# Designing a minibinder against a chorismate mutase

The target, a chorismate mutase from Haloarculaceae (possibly one domain of it): MADETADLAELRDEIDRIDDDLVDLIAKRVRTAERVAEVKSDAGTDLVDEGREAVVRANYADNFRQQDLDPERGRELADSLIALSLAREREVVRDK

The starting binder, 63 residues long: SMKEEKKRIIRKKIKEGEEELDREIDEIYEEYGLGTEEARRRVREVLEVYAGMFEELGELLKQ

Co-folded model of the target and the binder:
Amino acid sequence: MADETADLAELRDEIDRIDDDLVDLIAKRVRTAERVAEVKSDAGTDLVDEGREAVVRANYADNFRQQDLDPERGRELADSLIALSLAREREVVRDK
Amino acid sequence: SMKEEKKRIIRKKIKEGEEELDREIDEIYEEYGLGTEEARRRVREVLEVYAGMFEELGELLKQ
């Protein structure tokens, strides 16, 4: 039927498009975190919120399980996103 | 110091809570089945309880 090489190339193109959408969502998440950081800075509240981080990890782990994905990979992804957001949050607060 | 020890205890409680939550969710899915409305409702309830506990513990770390 279809050339196996052509099918692979089509699947890779689809993954690339999905990855573009993922990056767009990550950027939106970071921009929202920047707005949160401005609110916290204005209120004198610490940017690091270990309780909130635990909630985010738990939500990612369960969402991954619901998709038949390893929940530990979900926790790892959450940690990466938190670290990315915190770095940008610190930049935004420093510039105020 | 007593402040440092108190914070270590709170962080330990968060980590223990994360481990307990993971076990409770696994038990719910074992009992009710992944993908069922019953399991999702029970997991949501448990997540809300633990989220409240994590938020309280996180506030204590800011003091």
């Amino acid at each position: 039927m279809a050339d196996e090489t052509a099918d692979l190339a089509e699947l890779r193109d689809e993954i690339d498009r999905i990855d573009d959408d993922l990056v767009d969502l990550i950027a939106k998440r970071v921009r929202t975190a920047e707005r949160v950081a401005e609110v916290k800075s204005d209120a004198g509240t610490d940017l690091v919120d270990e309780g909130r981080e635990a909630v985010v990890r738990a939500n990612y782990a369960d969402n991954f399980r619901q998709q038949d994905l390893d929940p530990e990979r979900g926790r790892e992804l959450a940690d990466s996103l938190i670290a990315l957001s915190l770095a940008r949050e610190r930049e935004v607060v420093r510039d105020k | 110091s007593m402040k440092e020890e108190k914070k270590r205890i709170i962080r330990k409680k968060i980590k223990e809570g994360e481990e307990e939550l993971d076990r409770e969710i696994d038990e719910i899915y074992e009992e009710y089945g992944l993908g069922t409305e019953e399991a999702r409702r029970r997991v949501r309830e448990v997540l809300e309880v633990y989220a409240g506990m994590f938020e309280e513990l996180g506030e204590l770390l800011k003091q």

The site runs from a target loop containing Asp46, Val48 and Asp49 along a helix spanning Glu50 to Gln66, and includes Arg75. Small nonpolar residues (Gly51, Ala54, Val55, Ala58) lie among charged ones (Glu50, Arg57, Asp62, Arg65). The binder meets them with two helices and a connecting loop.

All structures and outcomes here are model predictions, not experimental measurements. Mutations always refer to the binder, and each variant is compared with its parent, the best design so far.

## 1. What does Y29R do to the starting design?

Result: The modelled interaction gets much weaker. In the parent, Tyr29 on the first helix hydrogen-bonds to the target's Asp62 and lies against Arg65. With arginine there, no reliable complex is predicted. Arginine could in principle pair with Asp62, but it removes the ring and brings positive charge near Arg65, either of which may explain the loss.

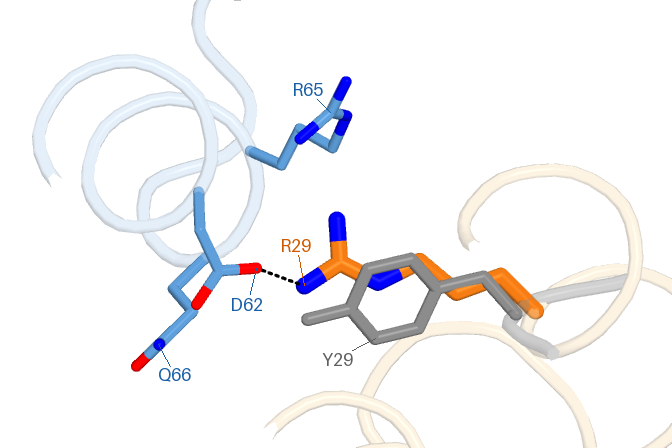
Y29R beside target Asp62, Arg65 and Gln66, with the old side chain gray, the new one orange and the target's residues blue. In every panel, a dashed line is a polar contact in that particular model; the text counts only contacts that most of the models share.

## 2. How does L34P/V46I/E48R/F54L fare?

Result: This variant is far weaker in the model, with no dependable placement. The parent's loop residue Leu34 rests on the target's Arg65, and Phe54 on the second helix covers Gly51, Ala54 and Val55. Binder Val46 and Glu48 have no steady contacts. Leucine may cover the nonpolar patch less fully and proline may distort the loop, but the effects cannot be separated.

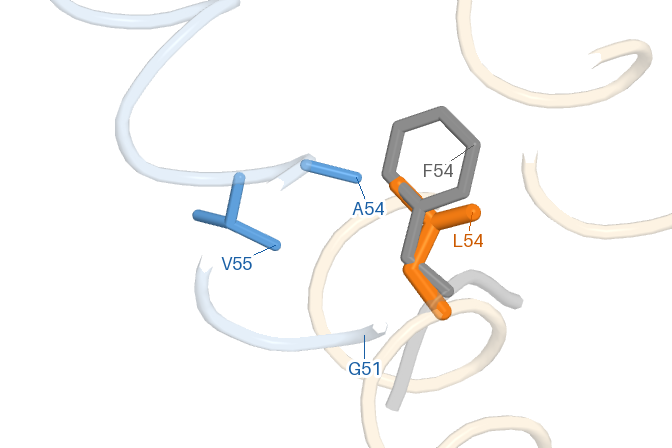
F54L beside target Gly51, Ala54 and Val55.

## 3. What follows from D26Q/L47N/F54L?

Result: The modelled interaction weakens sharply, and the binder's position becomes uncertain. Glutamine lacks the charge with which Asp26 pairs with the target's Arg65, and asparagine replaces a leucine lying against target Ala58 and Asp62. F54L recurs, which casts suspicion on it without isolating it.

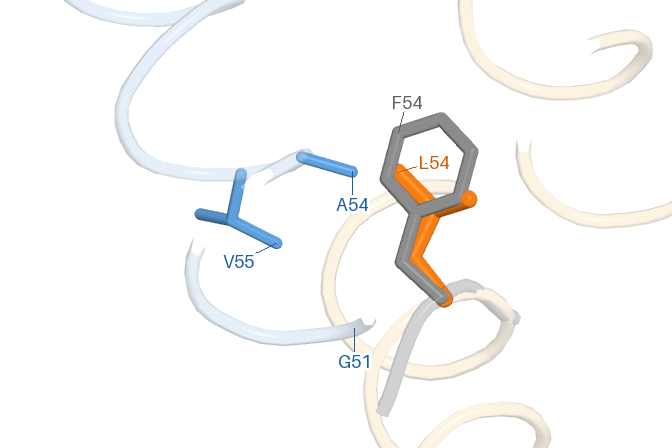
F54L with target residues Gly51, Ala54 and Val55.

## 4. What is the effect of R23E/E24R/A51F/K62R?

Result: The modelled interaction gets stronger, and this variant becomes the parent. Binder Ala51 reaches only the target's Val55, whereas Phe51 extends over Ala58 and Asn59 too. Arg62 keeps the lysine's salt bridge to target Asp49 and leans on Asp46 instead of Thr45. Binder positions 23 and 24 make no steady contact before or after, and Leu47 largely withdraws from the target. The ring's wider coverage is a plausible source of the gain, though it is not tested alone.

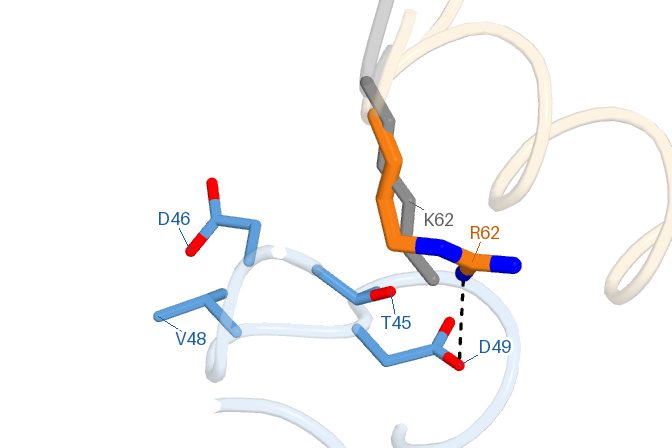
K62R beside target Thr45, Asp46, Val48 and Asp49.

## 5. How does the new parent respond to R11Y/E18A/R62M?

Result: Predicted binding is much weaker, and no trustworthy arrangement emerges. Each mutation removes a charge used in a salt bridge: binder Arg11 with target Glu50, Glu18 with Arg57, and Arg62 with Asp49. These pairs probably help align the helices, although their individual contributions remain unknown.

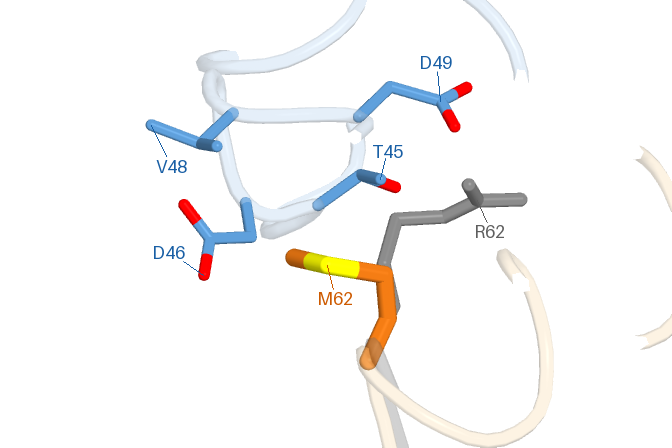
R62M near target Thr45, Asp46, Val48 and Asp49, with the variant superimposed on the parent's pose.

## 6. What happens with R62K alone?

Result: The modelled interaction is essentially unchanged, so the parent keeps Arg62. Lysine gives up the contact with the target's Asp46 but lies against Asp49 and preserves that salt bridge. Either positive side chain seems adequate, suggesting that variant 4 owes its gain to its other mutations.

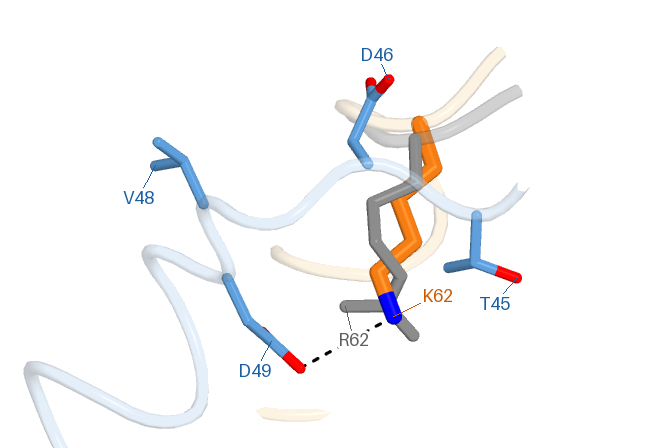
R62K beside target Thr45, Asp46, Val48 and Asp49.

## 7. What does E18Y change?

Result: The modelled interaction becomes far weaker, leaving no convincing complex. Glu18, on the first helix, lies against the target's Ala54 and forms a salt bridge with Arg57. Tyrosine is bulkier and neutral. This single mutation shows that the position matters, probably through charge pairing, though size may also contribute.

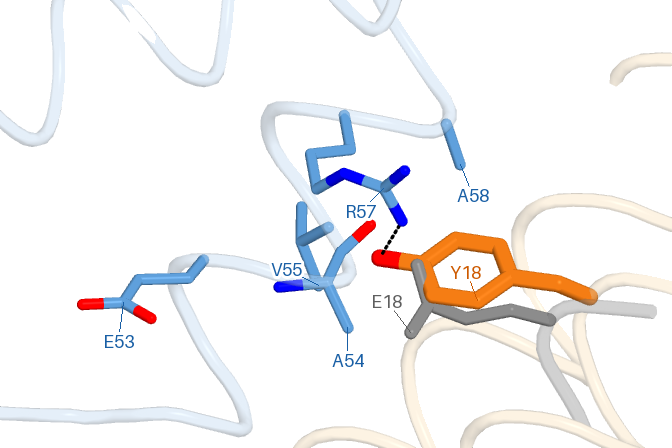
E18Y near target Glu53, Ala54, Val55, Arg57 and Ala58.

## 8. How does L47K compare with the parent?

Result: The modelled interaction strengthens, and Lys47 is carried forward. The parent's Leu47, on the second helix, only grazes the target's Asp62. Lysine lies against that aspartate, forms a salt bridge with it and hydrogen-bonds to Asn59. Binder Tyr29 also settles against Asp62. The gain belongs to this one mutation, most likely because a flexible, positive side chain suits these polar neighbours better than leucine does.

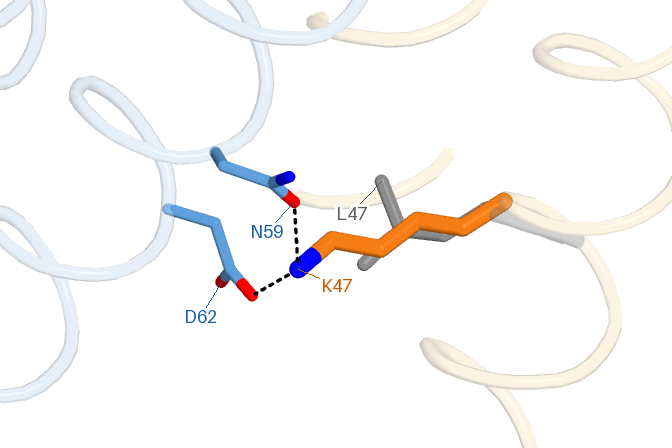
L47K beside target Asn59 and Asp62.

## 9. What comes of L21V/D22E/Y29W?

Result: The modelled interaction gets weaker. Binder position 21 still only brushes the target's Ala58, and Glu22 preserves the salt bridge to Arg75. Tyr29 in this parent hydrogen-bonds to target Asp62 and Gln66. Trp29 keeps the bond to Asp62 but loses its packing there, lying against Arg65 and Gln66 without bonding to the latter. Binder Asp26 gains packing on Arg65. Tyrosine's hydroxyl may fit this polar spot better, but the other mutations could contribute.

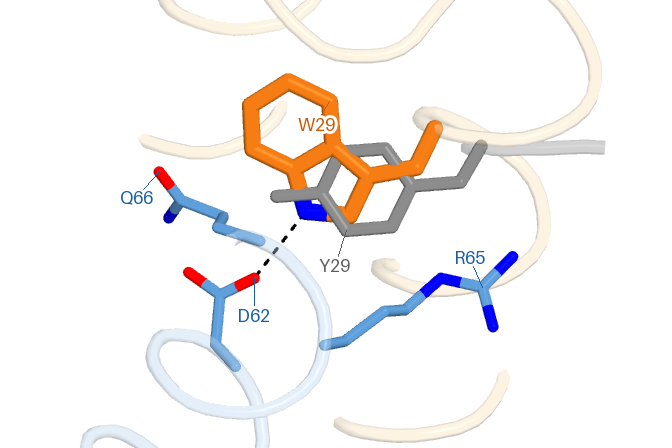
Y29W beside target Asp62, Arg65 and Gln66.

## 10. What does L21K/F51Y/R62Q do?

Result: The model predicts a much weaker interaction, despite new polar contacts. Lys21 forms a salt bridge with the target's Asp62. Tyr51 keeps the phenylalanine's packing and adds hydrogen bonds to Asp62 and the backbone of Ala58 and Asn59.

However, binder Tyr29 loses its hold on Asp62, Asp22 comes close to that like charge, and Glu18 leaves Ala54. Gln62 trades the salt bridge with target Asp49 for a hydrogen bond to the Val48 backbone. The new contacts appear to come at the expense of more useful ones.

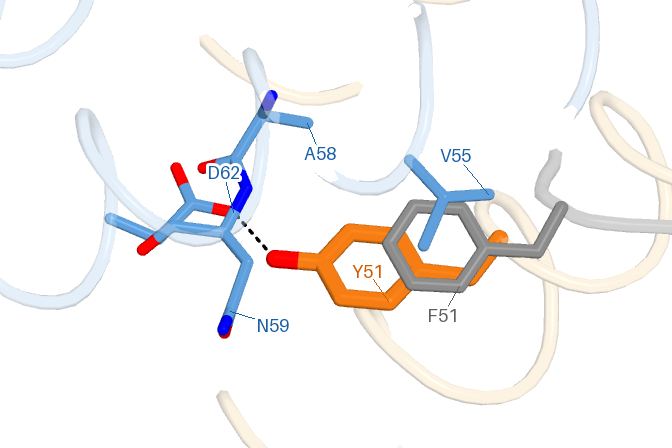
F51Y beside target Val55, Ala58, Asn59 and Asp62.

## 11. How does E18Y/D22F/Y29S perform?

Result: A large weakening appears in the modelled interaction. Tyr18 lies against the target's Arg57, Ala58 and Arg75, and Phe22 against Ala58, Ala61 and Asp62, but the salt bridges to Arg57 and Arg75 are gone. Ser29 hydrogen-bonds to Arg65 in place of tyrosine's wider contacts, and binder Lys47 loses its packing on Asp62. In keeping with variant 7, aromatic packing seems a poor substitute for charge pairing along this helix.

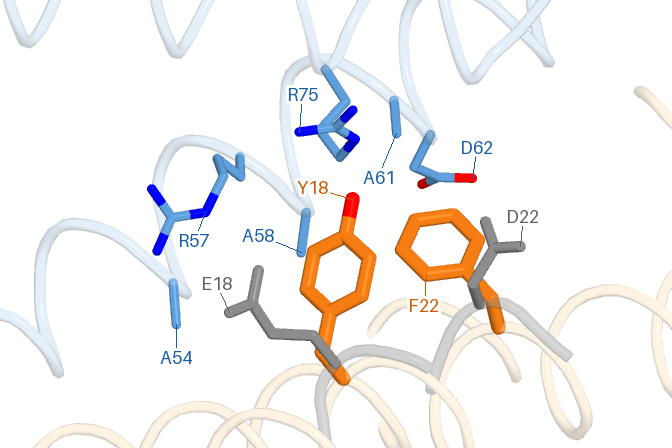
E18Y and D22F near target Ala54, Arg57, Ala58, Ala61, Asp62 and Arg75.

## 12. What is the outcome of K12E/I14L/L34I?

Result: The modelled interaction grows stronger, making this the new parent. Leu14 keeps the isoleucine's contact with the target's Glu50 and also reaches Ala54. In the loop, Ile34 rests on Arg65, which Leu34 by now only skims. Binder position 12 has no steady contact either way. Leucine and isoleucine differ only in branching, so a closer fit may explain the gain, though no mutation can be credited alone.

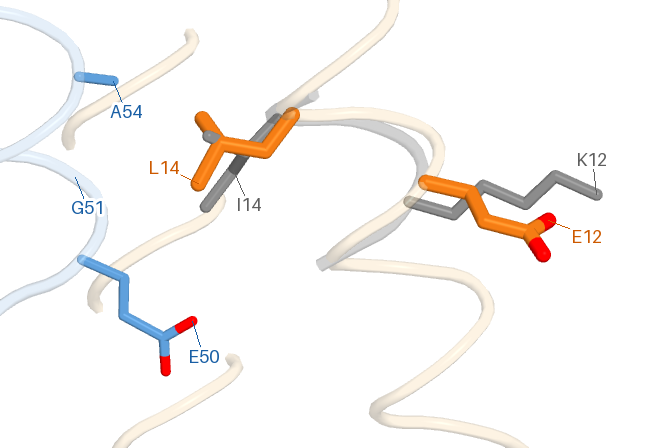
I14L and K12E, with target Glu50, Gly51 and Ala54.

## 13. What happens with E18Y/I25N/Y29K/K47R?

Result: Predicted binding weakens greatly, and the binder has no well-defined position. The variant removes Glu18's pairing with the target's Arg57 and Tyr29's hydrogen bonds to Asp62 and Gln66. It also alters Ile25, which lightly touches the target, and Lys47, a partner of Asp62. E18Y is very damaging by itself in variant 7, so little can be concluded about I25N or K47R.

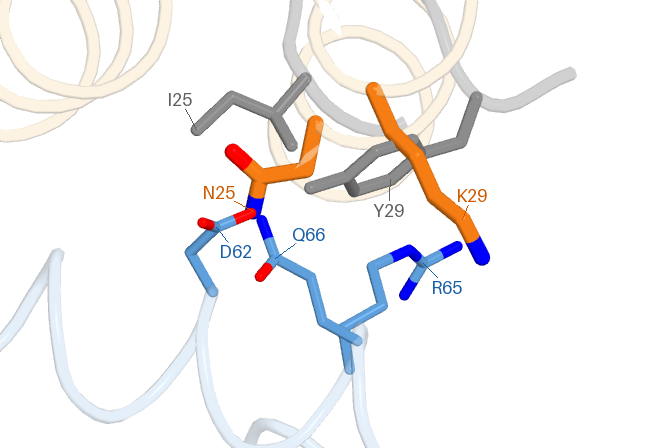
Y29K and I25N near target Asp62, Arg65 and Gln66.

## 14. What effect does E18Q/D22L/L61N have?

Result: The modelled interaction is much weaker. Gln18 stays against the target's Ala54 but loses the salt bridge to Arg57. Asp22 in this parent pairs with Arg65 and Arg75, whereas Leu22 simply rests on Ala61. Asn61 replaces packing on target Glu50 with a hydrogen bond, and binder Leu14 slips off Ala54. Since glutamine is close to glutamate in size, the result is consistent with charge mattering at position 18, without proving it.

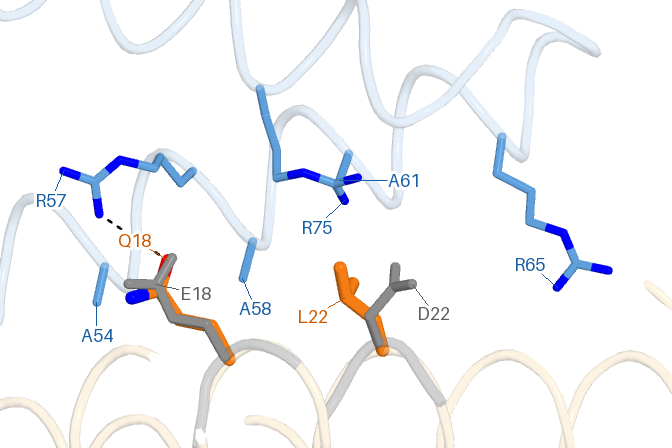
D22L and E18Q near target Ala54, Arg57, Ala58, Ala61, Arg65 and Arg75.

## 15. Where does R11Y/F51E/R62A stand?

Result: This variant's modelled interaction is far weaker than the parent's. Tyr11 touches the target's Glu50 but cannot form a salt bridge, and Ala62 loses Asp49 and only grazes Asp46. Glu51 retains Val55 but leaves Ala58 and Asn59, while binder Lys15 approaches the similarly charged Arg57. Lost charge pairs and reduced nonpolar coverage probably both contribute.

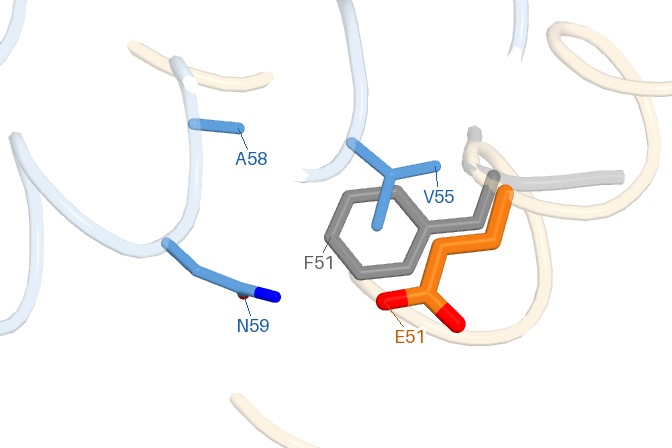
F51E beside target Val55, Ala58 and Asn59.

## 16. What does R11K/L14F/L21M/R62K bring?

Result: The modelled interaction gets much weaker. Phe14 adds contact with the target's Gly51, and Met21 settles on Ala58. Yet Lys11 and Lys62, although still positive, lose the salt bridges to Glu50 and Asp49. Binder Glu18 also leaves Ala54, and Phe54 leaves Val55. Because R62K alone makes little difference in variant 6, the cause probably involves the other mutations; the larger side chains may shift the binder on the site.

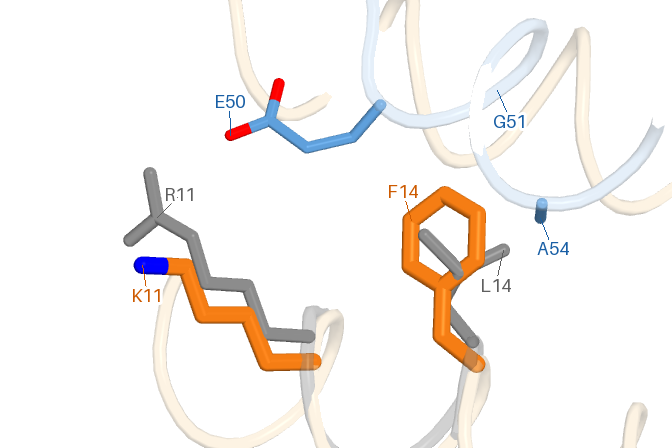
L14F and R11K beside target Glu50, Gly51 and Ala54.

## The best design and what the target favors

Variant 12 is the best overall, with a confidently predicted interface and a much stronger modelled interaction than the start. It carries K12E/I14L/R23E/E24R/L34I/L47K/A51F/K62R.

Its sequence: SMKEEKKRIIREKLKEGEEELDERIDEIYEEYGIGTEEARRRVREVKEVYFGMFEELGELLRQ

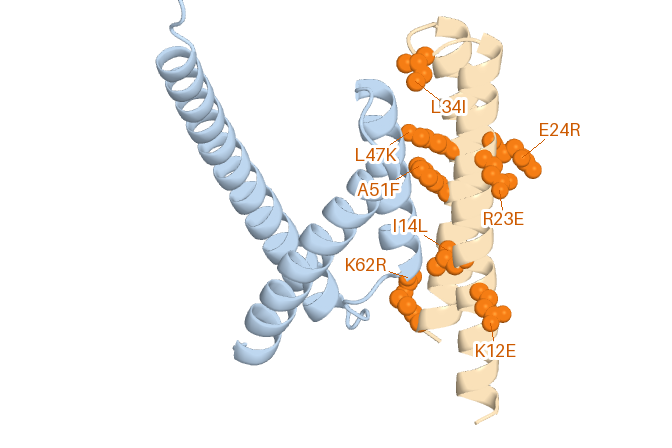
The whole final complex, with the target pale blue, the binder pale orange and side chains that differ from the start as orange spheres.

The predictions favor nonpolar coverage of the target's Gly51, Ala54, Val55 and Ala58, supplied by binder Phe51, Phe54 and Leu14. At the edges, binder Leu61 rests on Glu50 and Ile34 on Arg65.

Around this patch, they favor complementary charges. Acidic binder residues at 18, 22 and 26 face the target's Arg57, Arg75 and Arg65. Binder Arg11 pairs with Glu50, and arginine or lysine at 62 with Asp49. The target's Asp62 is best served by binder Lys47, which also reaches Asn59, together with Tyr29, which also reaches Gln66.

Single mutations give the firmest evidence: lysine over leucine at 47, glutamate over tyrosine at 18, and tyrosine over arginine at 29. The combined variants argue, less directly, against neutralizing paired charges, shrinking either phenylalanine, or adding bulk and hydrogen bonds that displace existing contacts.